Nanobody design against an OmpR/PhoB-type domain-containing protein

The target is an OmpR/PhoB-type domain-containing protein from Sulfobacillus, possibly just one domain of it. Its site combines helices, neighboring loops and a few strand residues.

Target sequence: MIRGLQLRERIIVDPQQQGIWRAHHFVPLPIRTYRILACCLDHPHQILPDSLLLRVGWPEDIRTPADLFPQIHRIRQAIESDPRHPRLLVTRREAGYLLQVTPVVVEFDPLPPSAWSS

Starting nanobody (VHH) sequence: QVQLQESGGGLVQAGGSLRLSCKASGIILSTYYNTWYRQAPGKERELVALITSDGITFTVDSVKGRFTISRDNVQNTVYLEMNNLKPEDTAVYYCNAPRSLLRENYWGQGTQVTVSS

Predicted complex (target, then binder):
Amino acid sequence: MIRGLQLRERIIVDPQQQGIWRAHHFVPLPIRTYRILACCLDHPHQILPDSLLLRVGWPEDIRTPADLFPQIHRIRQAIESDPRHPRLLVTRREAGYLLQVTPVVVEFDPLPPSAWSS
Amino acid sequence: QVQLQESGGGLVQAGGSLRLSCKASGIILSTYYNTWYRQAPGKERELVALITSDGITFTVDSVKGRFTISRDNVQNTVYLEMNNLKPEDTAVYYCNAPRSLLRENYWGQGTQVTVSS
């Protein structure tokens, strides 16, 4: 059993492995992508400016807007049902990004169901 | 009994300075994000400054160069040093310490900052 943050049905953030469980499929995230996601997870329903997310992802002061978009895209590929029409991590035009779900702490077994029944 | 207690607010003339403090009890602030928010009358609460558990600091563009966030781990206190204050900085300032994986999101009661012209 591991502890995670559930964002929606069958989408669970795994902080131990720094990735996303989509049902029983694990999607690992690069460390910078996970740091940006982790900031959002601790500030649900708060608009987070691009400059904050860049600072969190690149604390060594190397940042451009071009670096942030691929990180947001990768997060959306992992957590959204349709990354082209995001419902969880949404853009607030000219203000930043908003995680519009409250993560729920869950404990779950990451093994596939067939492994559980054997 | 977790408490976040803000202090240091007050009335100040434009161009003046204030130092806000947020003293925590019942938690160790350095294991949380520590965030300052502000809310002016009739406006939504907005993020002002943030310090991460490993000490990375951030301030929003509207206060960059004027406000500085810092943390004293011995005193278990986070600070917001506010210089060259402007009337638009008038707001209630709130200290926040969230940690979603532990189901924790602590808020202080706020301290009023009023900047007169």

All structures and effects on binding described here are computed, not measured. Numbering runs sequentially along each chain and follows no antibody scheme.

Initially, the binder's CDR1 loop meets target Cys39, Asp42 and His43, while CDR2 covers target Ser51, Leu52 and Arg55. CDR3 reaches from target Asp42 toward Arg3, Leu5 and Val105. Each step edits the reference, meaning the best design so far. Edited residues always belong to the binder.

1. Binder Tyr33, in CDR1, rests against target Cys39, Asp42 and His43. What does valine in place of Tyr33 do? Predicted affinity falls sharply, and no reliable bound arrangement emerges. A short, nonpolar branch probably suits this largely polar patch poorly.

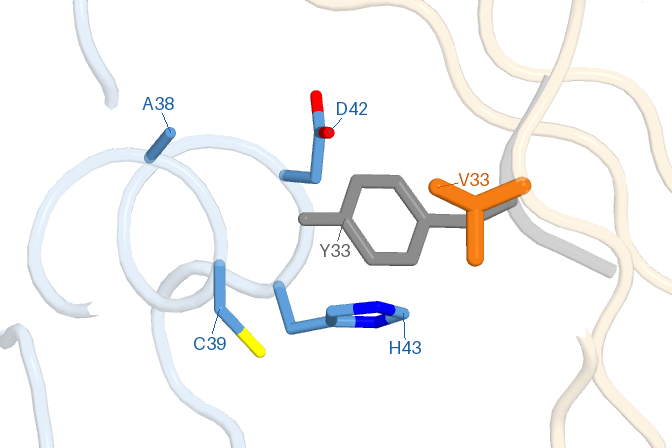
Valine in place of Tyr33 near target Cys39, Asp42 and His43, with the old side chain gray, the new one orange and target residues blue. Each close-up shows one of several predicted models, with close polar atoms joined by dashes; the text counts only contacts that most of the models share.

2. In CDR2, Phe58 lies against target Ser51, Leu52 and Arg55. How does aspartate in place of Phe58 fare? It comes out far behind in the prediction, with the binder's position uncertain. Although aspartate could in principle pair with arginine, the broad nonpolar ring seems to matter more.

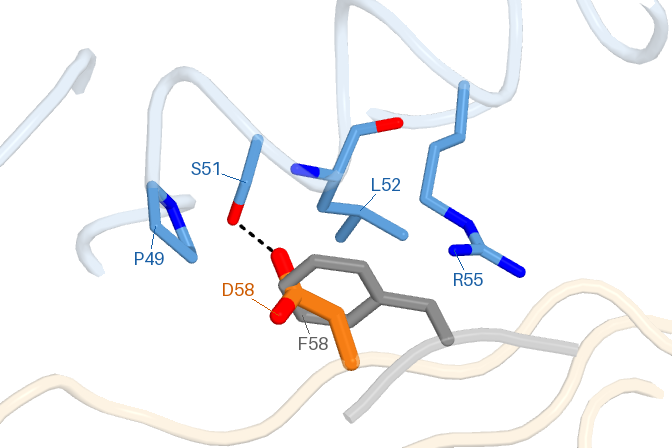
Aspartate in place of Phe58, beside target Pro49, Ser51, Leu52 and Arg55.

3. What about arginine in place of Phe58, at the same patch of target Ser51, Leu52 and Arg55? This edit is predicted to diminish binding, and its contacts cannot be assigned reliably. A flexible, charged chain is probably a poor substitute for a flat ring, especially beside another arginine.

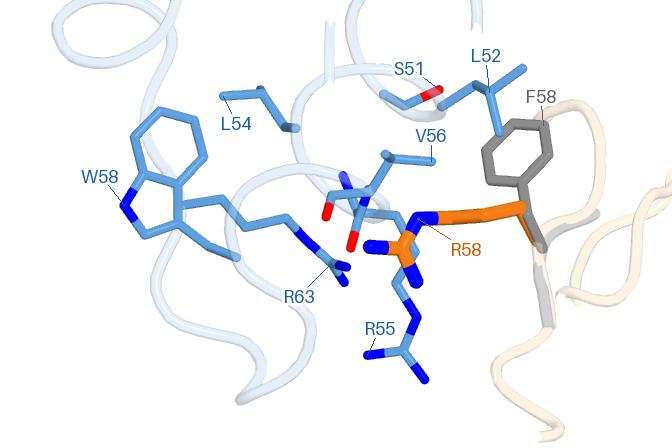
Arginine in place of Phe58, overlaid on the reference pose near target Ser51, Leu52 and Arg55.

4. The backbone of CDR2 residue Thr57 hydrogen-bonds to target Arg55. What follows from tyrosine in place of Thr57? Predicted affinity is essentially unchanged, so the reference stays. The bond persists, plausibly because it needs no particular side chain. Elsewhere, binder Glu44 gains a salt bridge to target Arg92 without evident net benefit.

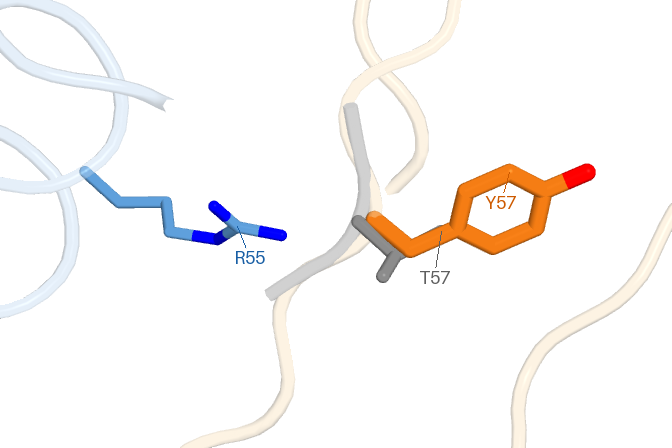
Tyrosine in place of Thr57, shown with target Arg55.

5. Asp54 in CDR2 only grazes target Arg35. How does the design respond to tyrosine in place of Asp54? The edit is computed to be unfavorable. The tyrosine makes only glancing contact with target Val56, and such marginal contacts do not explain the loss.

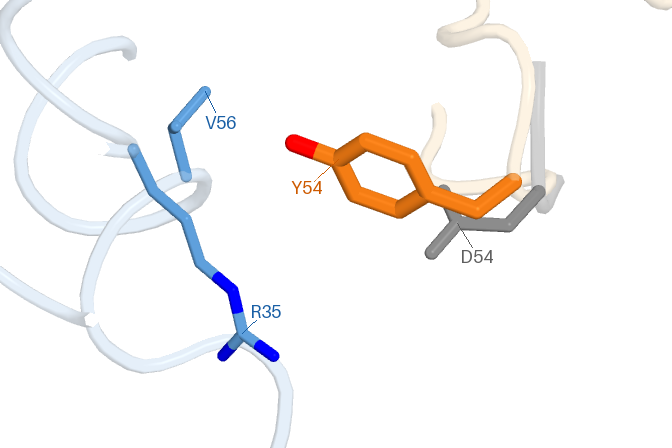
Tyrosine in place of Asp54, with target Arg35 and Val56.

6. Thr57 bonds through its backbone to target Arg55, while Phe58 covers target Ser51, Leu52 and Arg55. What happens with valine in place of Thr57 and leucine in place of Phe58? Predicted affinity falls steeply, leaving no dependable model of the complex. Loss of the ring would fit steps 2 and 3, but neither edit is tested alone.

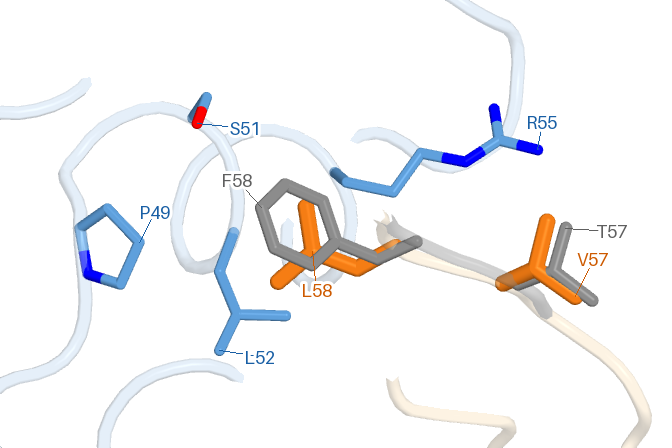
Valine in place of Thr57 and leucine in place of Phe58, overlaid on the reference pose near target Leu52 and Arg55.

7. Tyr33 contacts target Cys39, Asp42 and His43, and Asp54 brushes target Arg35. What is the effect of histidine in place of Tyr33 with serine in place of Asp54? The pair is computed to be strongly unfavorable, and the binder cannot be placed with confidence. Histidine may fail to reproduce tyrosine's fit, though the serine could also contribute.

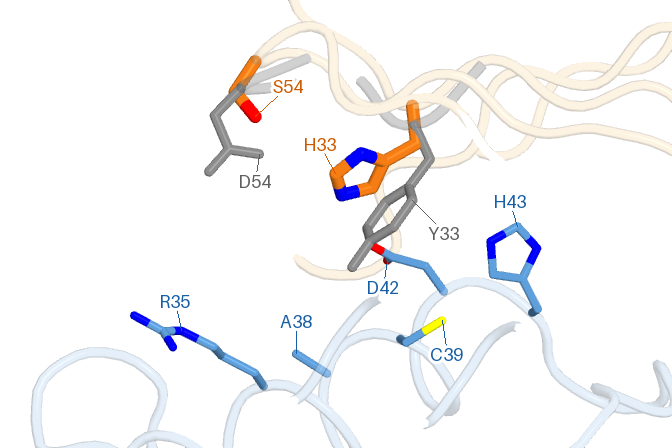
Histidine in place of Tyr33 and serine in place of Asp54, near target Arg35, Cys39, Asp42 and His43.

8. Arg103 in CDR3 leans on target Val105 and hydrogen-bonds to its backbone, while Phe58 meets target Ser51, Leu52 and Arg55. How does phenylalanine in place of Arg103 fare alongside leucine in place of Phe58? The design comes out far behind in the prediction, without a trustworthy pose. It shares the leucine with step 6, which casts suspicion on that edit without isolating it.

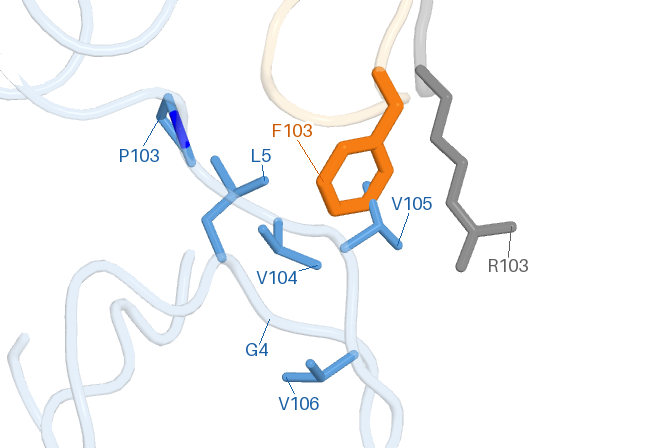
Phenylalanine in place of Arg103, overlaid on the reference pose near target Leu5 and Val105.

9. In CDR2, Leu50 touches target Leu52, and Ile56 touches target Arg55 and Pro59; in CDR3, Arg103 engages target Val105. What comes of phenylalanine in place of Leu50, leucine in place of Ile56 and leucine in place of Arg103? Together they are predicted to diminish binding. The new contacts are uncertain, and either altered CDR2 packing or loss of arginine's hydrogen bond could be responsible.

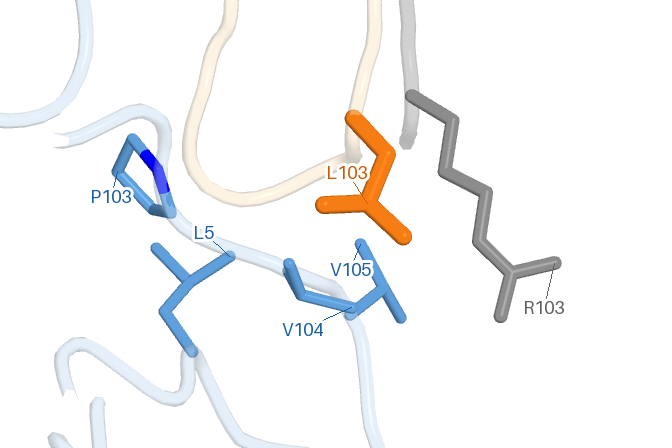
Leucine in place of Arg103, overlaid on the reference pose beside target Leu5, Val104 and Val105.

10. Ser100 in CDR3 touches target Leu5 and hydrogen-bonds to target Asp42 and the Leu41 backbone. Phe58 sits on target Ser51, Leu52 and Arg55. What do alanine in place of Ser100 and leucine in place of Phe58 do? Predicted affinity falls greatly, and no clear pose is found. Removing the hydroxyl, the aromatic ring or both may account for this.

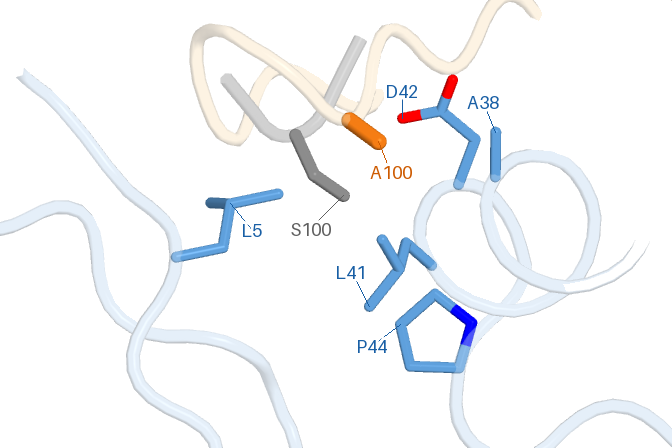
Alanine in place of Ser100, overlaid on the reference pose near target Leu5, Leu41 and Asp42.

11. Arg99 in CDR3 makes marginal contact with target Asp42. Where does asparagine in place of Arg99 leave the design? It comes out ahead in the prediction and becomes the reference. Asparagine also only skims Asp42, so the contacts offer no explanation, though an effect on loop shape is possible.

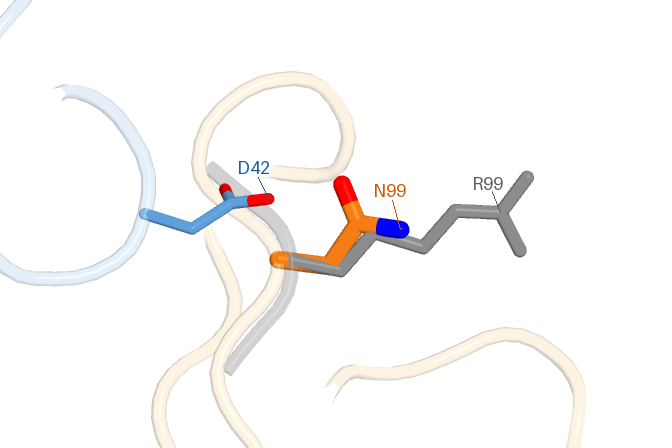
Asparagine in place of Arg99, beside target Asp42.

12. Leu50 contacts target Leu52, Thr57 bonds to target Arg55, and Arg103 now simply rests on target Val105. What results from threonine in place of Leu50, leucine in place of Thr57 and methionine in place of Arg103? Predicted affinity rises, and all three edits are carried forward. Each position keeps its contact. Uncharged methionine may suit the nonpolar valine, but the gain cannot be assigned to one edit.

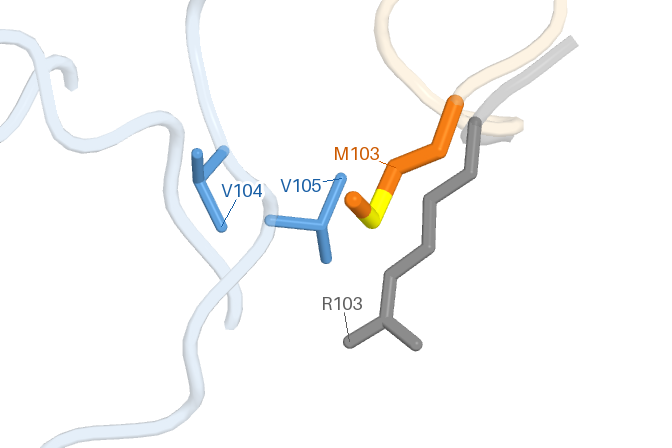
Methionine in place of Arg103, with target Val104 and Val105.

13. Thr50 now lies against target Leu52. What does arginine in place of Thr50 bring? It is predicted to diminish binding severely, and the bound arrangement becomes uncertain. A position that accommodates leucine or threonine may have no room for a long, charged side chain.

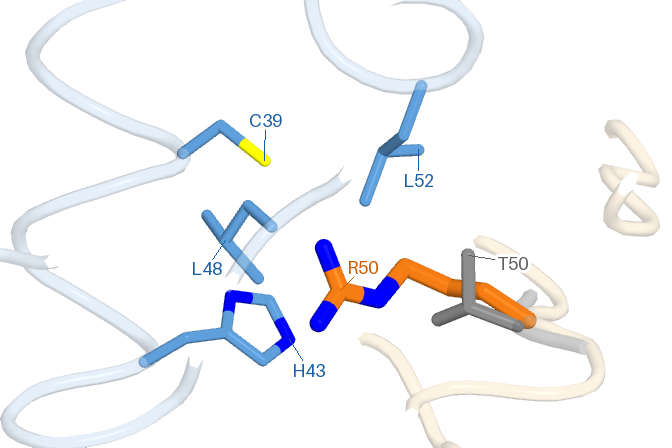
Arginine in place of Thr50, overlaid on the reference pose near target His43, Leu48 and Leu52.

14. Within CDR3, Pro98 presses on target Asp42 and Met103 on target Val105. How do glycine in place of Pro98 and glycine in place of Met103 fare? The pair is computed to be favorable and enters the reference. Both glycines hardly reach those partners, while the hydrogen bond to target His43 passes from binder Thr35 to framework Tyr37. A more flexible loop may let the binder settle differently.

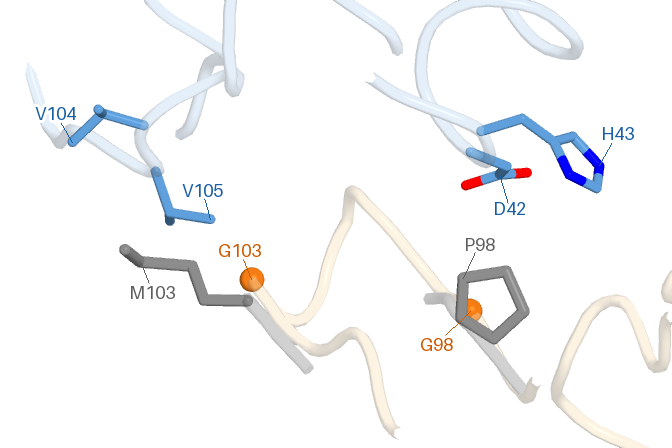
Glycines in place of Pro98 and Met103, near target Asp42, His43 and Val105.

15. Thr35 in CDR1 touches target His43, and the Leu57 backbone bonds to target Arg55. What happens with glutamate in place of Thr35 and glutamate in place of Leu57? Predicted affinity falls markedly. Glu35 hydrogen-bonds to His43 and Glu57 keeps the backbone bond, but binder Tyr37 shifts its hydrogen bond from target His43 to Gln46. Despite some new contacts elsewhere, binder Glu44 loses its salt bridge to target Arg92, and binder Thr50 leaves target Leu52. The added charges may unsettle the wider interface.

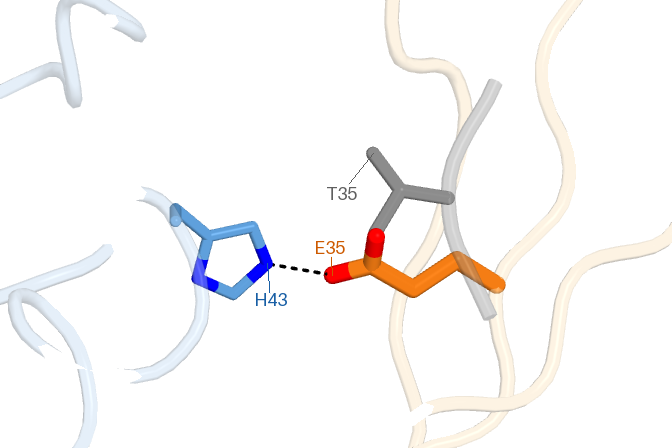
Glutamate in place of Thr35, next to target His43.

16. In CDR3, Gly98 lightly touches target Asp42, and Asn105 grazes target Pro44. What follows from phenylalanine in place of Gly98 and aspartate in place of Asn105? The combination is computed to be highly unfavorable, with no convincing pose. The ring may crowd the loop, or the new charge may be poorly tolerated.

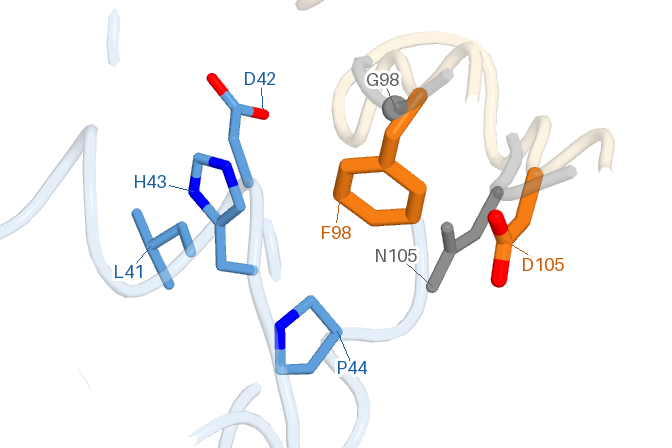
Phenylalanine in place of Gly98 and aspartate in place of Asn105, near target Asp42, His43 and Pro44.

17. Ser100 now nestles against target Leu41 and Asp42, bonding to Asp42 through both backbone and side chain. What does glycine in place of Ser100 do? It comes out behind in the prediction. Only the backbone bond remains, suggesting that serine's hydroxyl and close fit are useful beside the carboxylate.

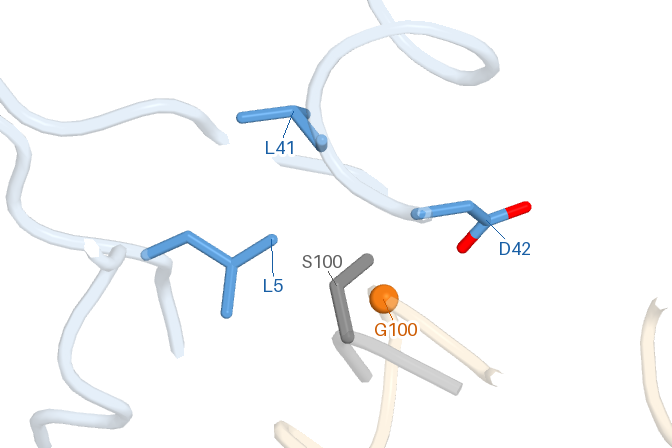
Glycine in place of Ser100, with target Leu5, Leu41 and Asp42.

18. Tyr33 still lies against target Cys39, Asp42 and His43. How does glutamine in place of Tyr33 fare? It is predicted to boost binding and is kept. Glutamine retains contact with Asp42 and His43 and adds a hydrogen bond to the Asp42 backbone. Its flexible arm probably positions an amide in a way that valine and the more rigid histidine cannot imitate.

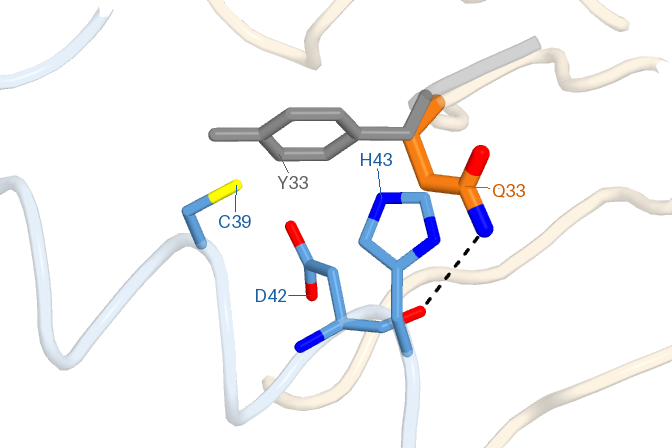
Glutamine in place of Tyr33, beside target Cys39, Asp42 and His43.

The design from step 18 is the best overall, far ahead of the start in the prediction and with a confidently modelled interface. It carries Gln33, Thr50, Leu57, Gly98, Asn99 and Gly103.

Final sequence: QVQLQESGGGLVQAGGSLRLSCKASGIILSTYQNTWYRQAPGKERELVATITSDGILFTVDSVKGRFTISRDNVQNTVYLEMNNLKPEDTAVYYCNAGNSLLGENYWGQGTQVTVSS

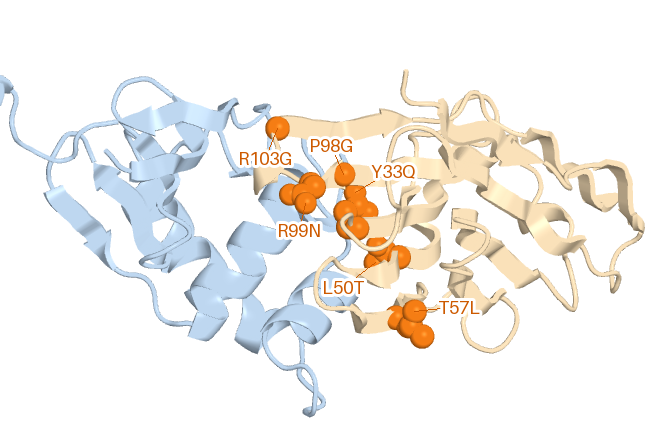
The final complex, with the target pale blue, the binder pale orange and side chains that differ from the start as orange spheres.

Around target Asp42 and His43, the predictions favor neutral hydrogen-bonding side chains: glutamine at binder position 33 and serine at 100. Binder Thr35 and Tyr37 also meet His43. On the patch formed by target Pro49, Ser51, Leu52 and Arg55, they favor phenylalanine at binder position 58, flanked by Thr50 and Ile56. Binder position 57 bonds through its backbone and accepts several side chains.

In CDR3, the predictions favor asparagine at 99 and the glycine pair at 98 and 103, despite little direct contact. Binder Glu44 pairs with target Arg92, binder Leu101 meets target Arg3 and Pro15, and binder Trp107 rests on target Gln46, although no edit tests these residues.

The predictions argue against replacing binder Phe58 or removing the Ser100 side chain, and against valine at 33, arginine at 50 or tyrosine at 54. They also disfavor glutamates at 35 and 57 together, and phenylalanine at 98 combined with aspartate at 105.